Researcher: The target is a cupin domain protein from Eubacteriales, possibly just one domain of it. Its sequence is: MNAENLSVFPAGKPNDAYAEYFTGQSYLAMLSTEQVVIGNVTFEPGCRNHWHIHHADKGGGQILLVTAGRGYYQEWGKEARELKPGDAVAIPAGVKHWHGAAPDSWFQHLAVEVPGEYCRNEWCEPVTGEDYDKLG

The starting binder is a 119-residue nanobody: QVQLQESGGGLVQAGGSLRLSCAASGFTGLIVIIGWYRQAPGKEREFVAAIRLLGGPVYADSVKGRFTISRDNAKNTVYLQMNSLKPEDTAVYYCAAIVDLPTRFERYWGQGTQVTVSS

Backbone model:
Amino acid sequence: MNAENLSVFPAGKPNDAYAEYFTGQSYLAMLSTEQVVIGNVTFEPGCRNHWHIHHADKGGGQILLVTAGRGYYQEWGKEARELKPGDAVAIPAGVKHWHGAAPDSWFQHLAVEVPGEYCRNEWCEPVTGEDYDKLG
Amino acid sequence: QVQLQESGGGLVQAGGSLRLSCAASGFTGLIVIIGWYRQAPGKEREFVAAIRLLGGPVYADSVKGRFTISRDNAKNTVYLQMNSLKPEDTAVYYCAAIVDLPTRFERYWGQGTQVTVSS
């Protein structure tokens, strides 16, 4: 299985633009760039982003719409939640979290940037292999 | 022609402020990230701040709370408001953009603008 065959949405190209904040290889296709920004983000097995926070004074955050594969979403201090196609995750502004592929699966989701006031991202530490490898 | 044109650099006293501008023109693809790097003499070029189409503004720890990045889409221009400047902020500031091209993301650099903060 490769990135191009996971769903009806294009996977795009290697995510060099955001690679600094991922462990492993991801792919990005920009789907909508007006009104509401939407990207299709694809993760190779084992790939995940760092812990991060979507800040906003009002509104903001991000919605994940899972389109392929199997992955995880985890808020700081909580158990990781397994994600599969059809799942939606509404990530509020101010919540420290990460998401990415399961260790043995590709994972793909749409990322929908929720409109807000003074939105900005804070990238935190990588998700350690020790923590990540406990997931199935 | 693809251009990133920086302006607004100069000499300022410690504690002062400057506003840098970067006007982008001639791009055939979508700019997905645009922002600022800086390089002091004898040091590696380092990240300062950027605006990302997906994910919004991001700042280096060394400038967080003092610098603010903003974008005027109508003018296709990005700004860096630099407040509470320190001698350590002295550097050549480079505008950089990452563009979504058909087969790859590609980075472009401006020519740089000097910022000097005197004590």

Where does it sit on the target?

Modeller: On a patch of strands, including target L28, M30, E113 and N121, and loops, including K13, A17, Y18 and T33. The binder's CDR2 makes much of the contact, CDR3 reaches target K13 and A17, and CDR1 adds some packing. Numbering is sequential along each chain rather than by an antibody scheme. Every structure and mutation effect here is computed, not measured. Each step mutates the best design so far, called the reference.

Researcher: Take the claim that D100W is a better predicted binder than the start. Agree or disagree?

Modeller: Disagree; it is predicted to bind worse. In CDR3, D100 forms a salt bridge with target K13. Tryptophan has no charge to pair with the lysine, and the variant has no reliable bound position. The lost pairing is a likely cause, though the added bulk may matter too. The start remains the reference.

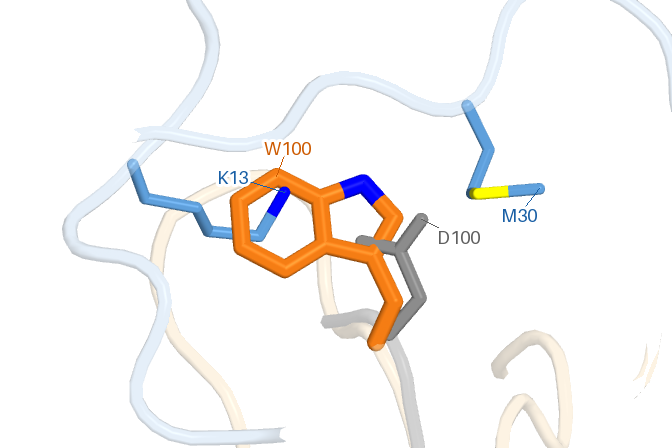
D100W laid onto the earlier pose, with the old side chain gray, the new one orange, and target K13 and M30 blue. Throughout, dashed lines are the polar contacts of just the one model drawn; the text follows the consensus of the predictions, so the two can differ.

Researcher: Is G55R a good idea or a bad idea for binding?

Modeller: A bad idea; predicted binding drops. The backbone of G55, in CDR2, hydrogen-bonds to target E113 and N121. With arginine, the binder's placement becomes uncertain. A backbone lying that close to the target probably leaves little room for a long side chain, so glycine stays.

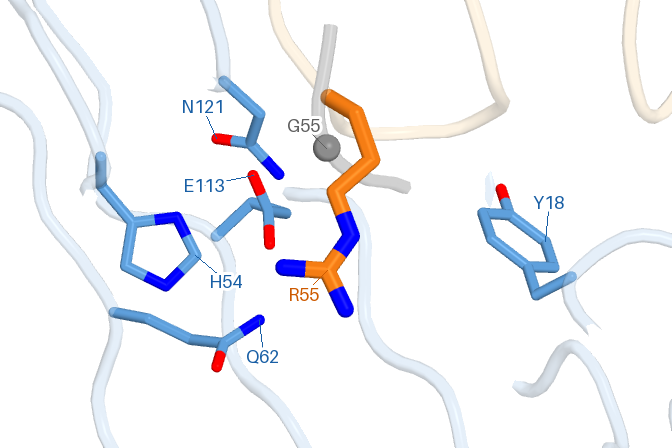
G55R laid onto the earlier pose, with target Y18, H54, Q62, E113 and N121.

Researcher: Does binding rise after L53F?

Modeller: No, it is predicted to fall. L53 in CDR2 rests against target M30 and T33, whereas the phenylalanine variant gives no dependable complex. Both side chains are hydrophobic, which suggests that the size or flat shape of the ring is the difficulty. The reference keeps leucine.

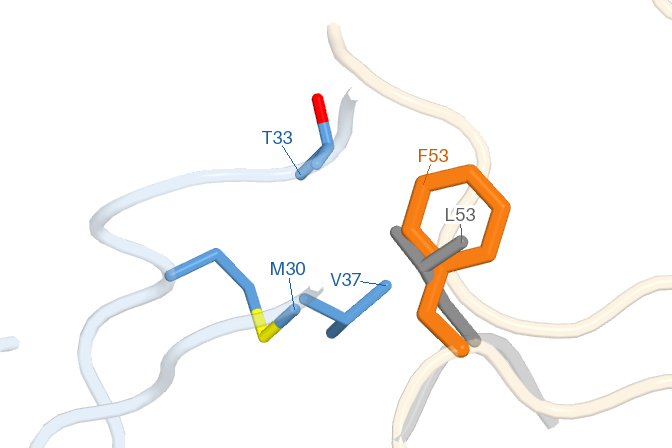
L53F with target M30, T33 and V37.

Researcher: Suppose I claim that T103R beats the reference. Do you agree?

Modeller: I disagree; modelled binding is about equal. T103 in CDR3 only grazes target K13, and arginine does the same. The side chain seems too peripheral for the extra length and positive charge to count. The mutation is not carried forward.

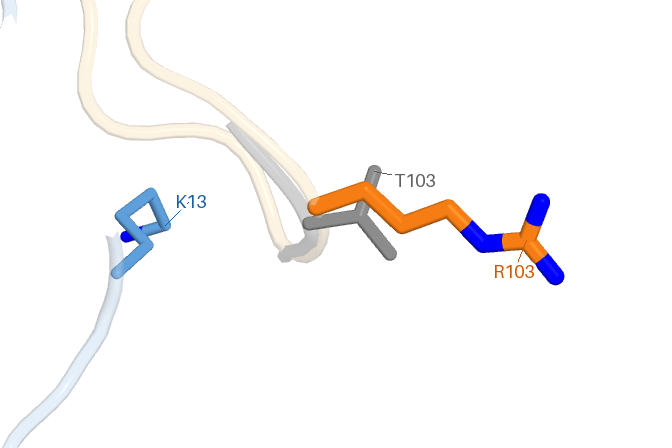
T103R with target K13.

Researcher: What about I33A, good idea or bad?

Modeller: Good idea; predicted affinity rises, and this becomes the reference. I33 in CDR1 lies against target A17 and Y18, while alanine makes no consistent contact. Elsewhere, binder L54 trades target A111 for M30, and binder F105 loses its contact with target A17. These changes don't readily explain the gain. A smaller residue may let the neighbouring loops settle more comfortably, but that is conjecture.

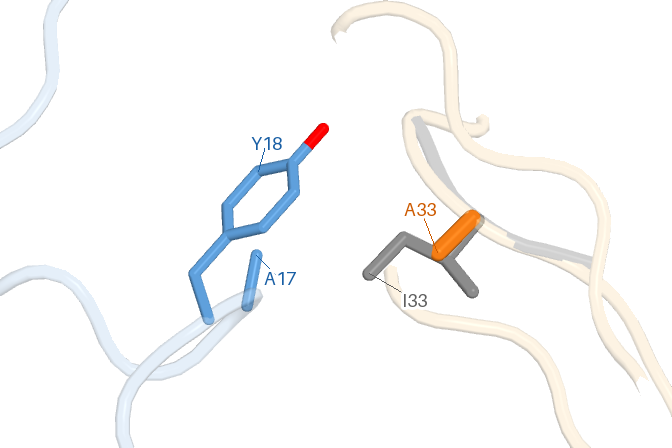
I33A with target A17 and Y18.

Researcher: Tell me whether binding rises with F105E.

Modeller: No, it falls steeply in the prediction. The ring of F105, in CDR3, sits against target K13 and L28, and with glutamate no convincing bound arrangement emerges. An acid near a lysine may look attractive, but leucine and the stem of lysine are both hydrocarbon, so this spot probably needs a nonpolar surface. F105 stays.

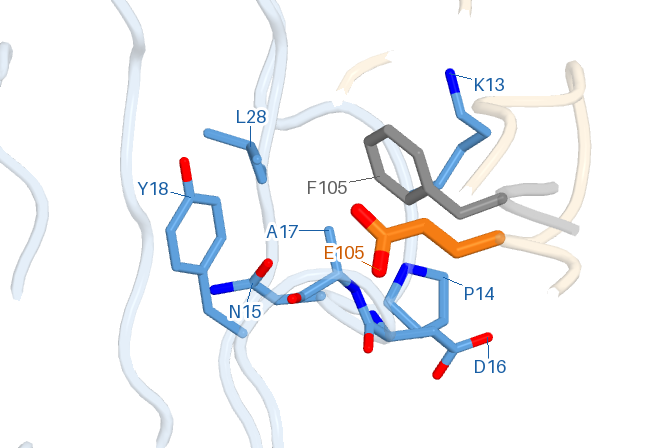
F105E laid onto the earlier pose, with target K13 through Y18 and L28.

Researcher: The claim now is that P57L improves on the reference. Agree or disagree?

Modeller: Agree, it is predicted to bind better. P57 in CDR2 touches target R120 and shares a backbone hydrogen bond with N121. Leucine preserves these, adds packing against target Y118, and pairs its backbone with that of C119. Proline lacks an amide hydrogen, so replacing it plausibly supplies the donor for this strand-like pairing. Binder F105 also regains target A17, while binder V58 loses its contact with target N121. The reference now carries I33A+P57L.

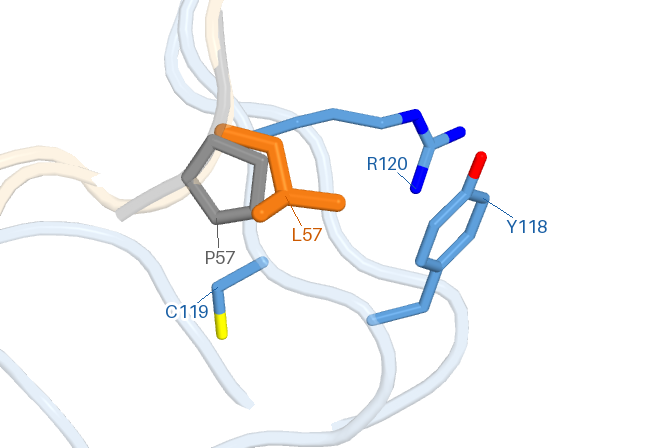
P57L with target Y118, C119 and R120.

Researcher: Would L53W be a good or a bad move?

Modeller: A bad one; computed binding drops sharply. In the current reference, L53 nestles against target M30, T33 and V37. With tryptophan the binder cannot be placed with confidence, just as with phenylalanine. Together they suggest a space that fits a branched aliphatic side chain better than an aromatic ring. Leucine is retained.

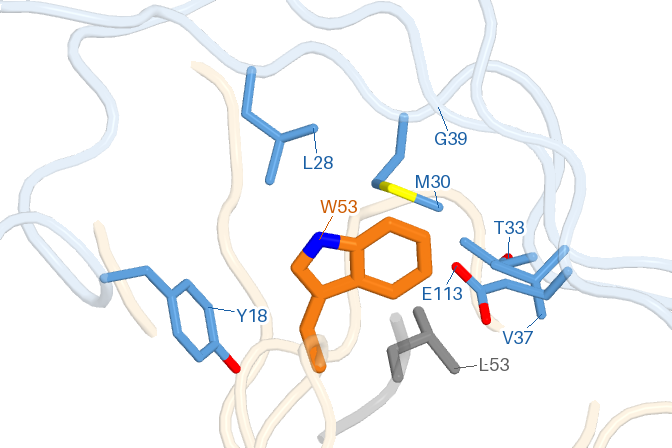
L53W with target Y18, L28, M30, T33, V37, G39 and E113.

Researcher: Does G56S raise binding?

Modeller: No, predicted binding falls a long way. G56 in CDR2 only brushes target C119 and R120, yet the serine variant has no well-defined pose. Such light contacts don't explain so large a loss. The glycine sits between binder residues 55 and 57, both hydrogen-bonded to the target through their backbones, and may permit a conformation they need. The reference is unchanged.

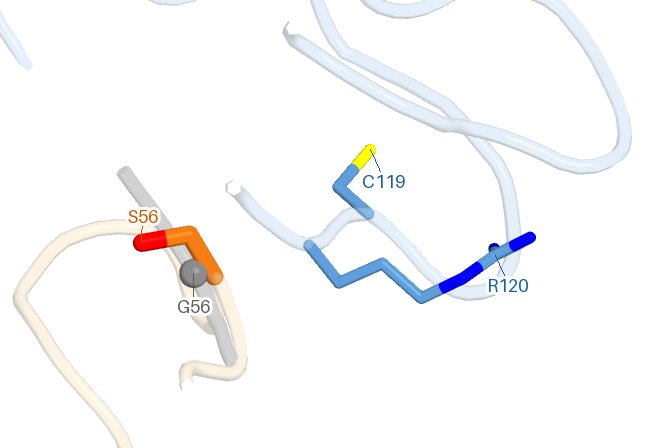
G56S laid onto the earlier pose, with target C119 and R120.

Researcher: Would you agree that G56I makes a better binder than the reference?

Modeller: I would not; it is modelled as far worse. Glycine's slight contact with target C119 and R120 gives way to an uncertain complex. Isoleucine is hydrophobic and branched close to the backbone, while serine is small and polar. Since both fare badly, space or backbone geometry is a likelier issue than polarity. G56 stays.

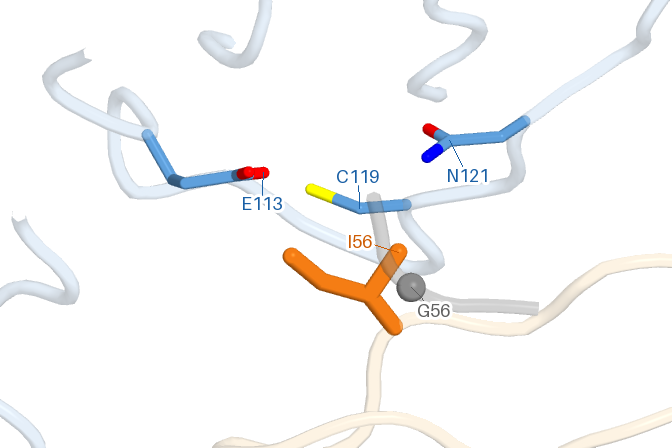
G56I with target E113, C119 and N121.

Researcher: And I98W, good idea or bad for binding?

Modeller: Good idea; predicted affinity rises greatly. I98 in CDR3 contacts only target A17, whereas tryptophan spreads across D16 and A17. Binder F105 also picks up target N15. The broad indole probably covers this target loop more fully than isoleucine can. The reference becomes I33A+P57L+I98W.

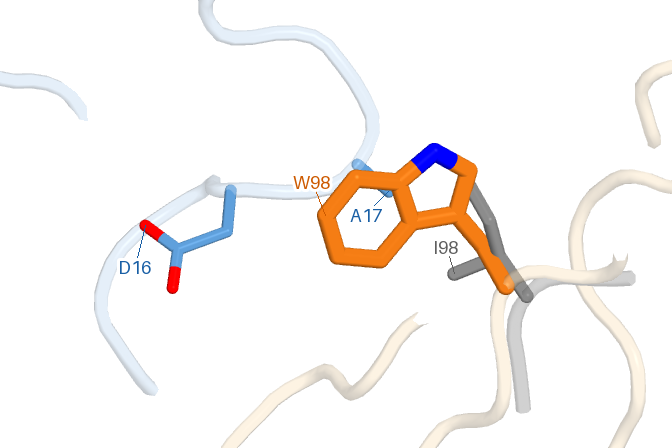
I98W with target D16 and A17.

Researcher: Determine whether binding rises after G56R.

Modeller: No, it is expected to fall heavily. G56 now lies just within reach of target E113, C119 and R120. Arginine could in principle pair with that glutamate, but no trustworthy pose appears. As with serine and isoleucine, the likely trouble is having a side chain here at all. The reference keeps glycine.

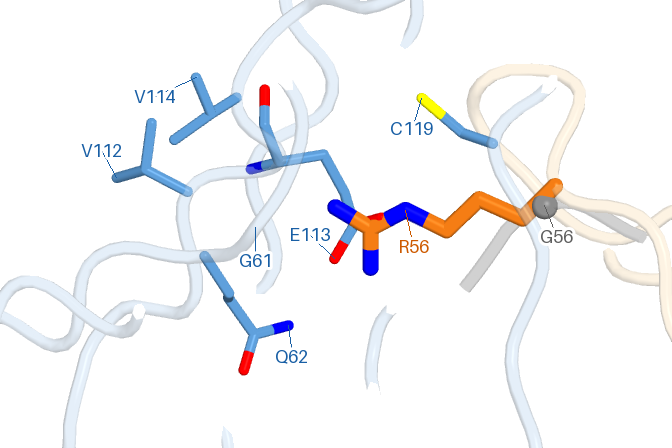
G56R laid onto the earlier pose, with target G61, Q62, V112, E113, V114 and C119.

Researcher: For this step, the claim is that R104D outdoes the reference. Agree or disagree?

Modeller: Disagree; it is predicted to bind much worse. Arginine and aspartate at this CDR3 position both merely skim target K13, so reversing the charge creates no salt bridge. Next door, binder F105 loses its contact with target N15. The direct contacts don't account for the size of the drop; arginine may help hold CDR3 in shape or provide a favourable overall charge. R104 stays.

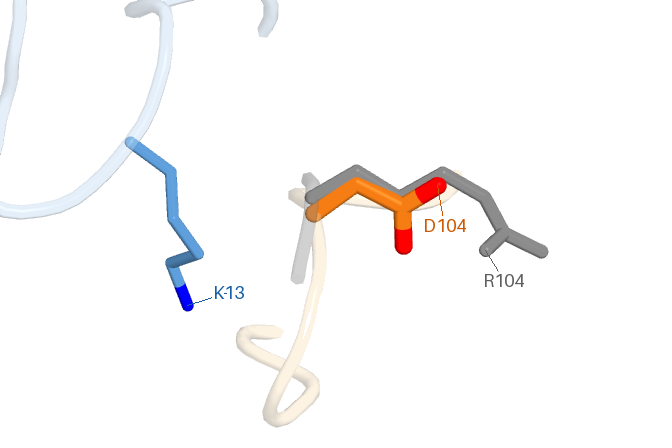
R104D with target K13.

Researcher: Is F105Y a good idea or a bad one?

Modeller: Neither, really. Predicted binding holds steady. F105 lies against target K13, N15, A17 and L28. Tyrosine keeps the packing with K13 and L28 and hydrogen-bonds to the L28 backbone, but gives up N15 and A17. The gain and losses seem to cancel, and the contrast with glutamate suggests that the ring is what matters. The reference keeps phenylalanine.

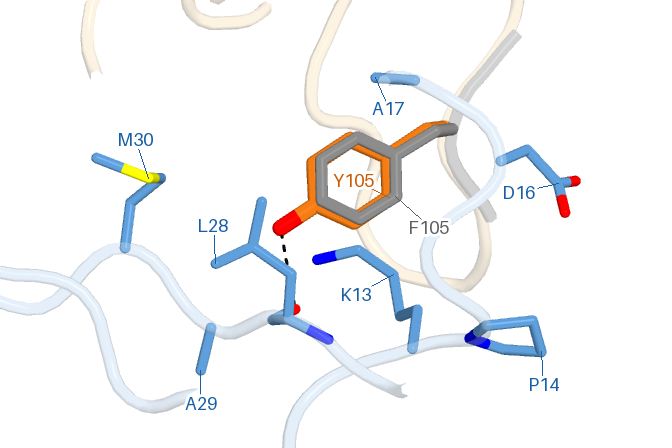
F105Y with target K13, P14, D16, A17, L28, A29 and M30.

Researcher: Does binding go up with L30R?

Modeller: No, it stays flat in the prediction. The binder's L30, in CDR1, leans on target M30 and T33. Arginine loses the methionine but still packs against T33 and adds a hydrogen bond to it. This looks like an even exchange of nonpolar for polar contact, and the reference stays as it is.

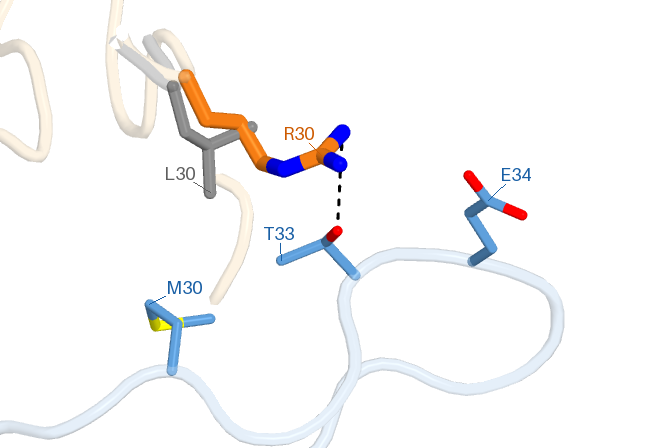
Binder mutation L30R with target M30, T33 and E34.

Researcher: Consider the claim that W98L is better than the reference. Do you agree?

Modeller: No; its computed binding is far worse. Tryptophan spans target D16 and A17, while leucine reaches only A17, as isoleucine does. Binder F105 loses target N15, and binder R52 no longer packs against target Y21. With both aliphatic residues well behind tryptophan, hydrophobicity alone seems insufficient, and the large flat ring is the likely advantage. W98 is kept.

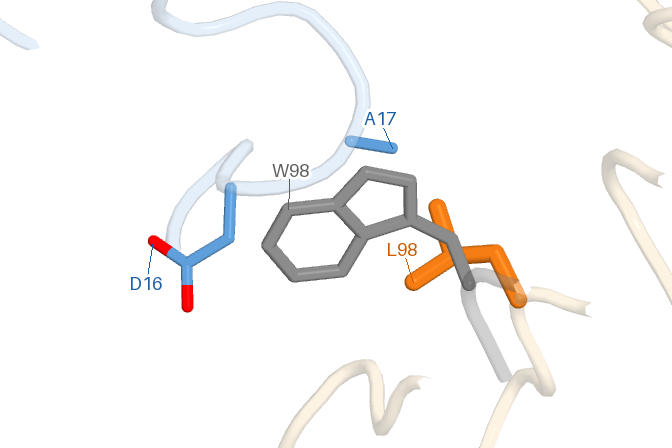
W98L with target D16 and A17.

Researcher: Which design comes out best overall?

Modeller: I33A+P57L+I98W, which is predicted to bind far better than the start and has a confidently modelled interface. Its sequence is: QVQLQESGGGLVQAGGSLRLSCAASGFTGLIVAIGWYRQAPGKEREFVAAIRLLGGLVYADSVKGRFTISRDNAKNTVYLQMNSLKPEDTAVYYCAAWVDLPTRFERYWGQGTQVTVSS

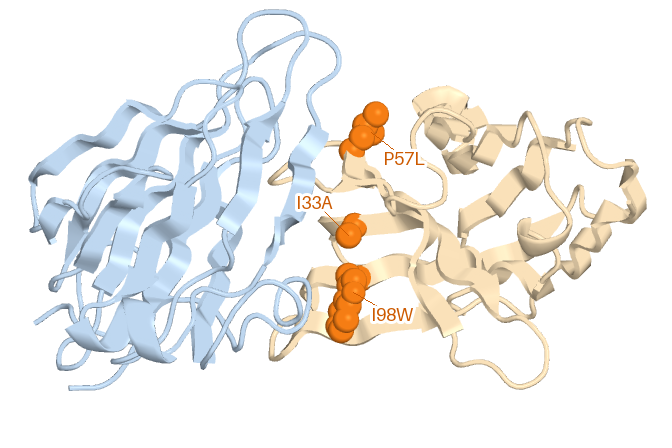
The whole final complex, with the target pale blue, the binder pale orange, and the side chains changed by I33A+P57L+I98W as orange spheres.

Researcher: So what does this target want from a binder?

Modeller: The predictions favour a CDR2 that lies close enough to bond through its backbone: binder G55 to target E113 and N121, and binder L57 to target C119 and N121. That goes with glycine at 55 and 56, and leucine over proline at 57. Around this stretch, binder L53 fits against target M30 and T33, and binder L54 sits among target Y18, L28, M30, V37 and E113. Binder R52 meets target A17, Y18 and Y21, and binder V58 meets target W123, though alternatives at 52, 54 and 58 are untested.

In CDR3, they favour tryptophan at 98 over target D16 and A17, phenylalanine or tyrosine at 105 against target K13 and L28, and aspartate at 100 to pair with that lysine, which the backbone of binder L101 also engages. In CDR1, alanine is preferred to isoleucine at 33, while 30 accepts leucine or arginine.

They argue against aromatic rings at binder position 53, side chains on those CDR2 glycines, trading D100 for bulk, shrinking W98 to an aliphatic residue, and placing acids at 104 or 105, even with a target lysine nearby.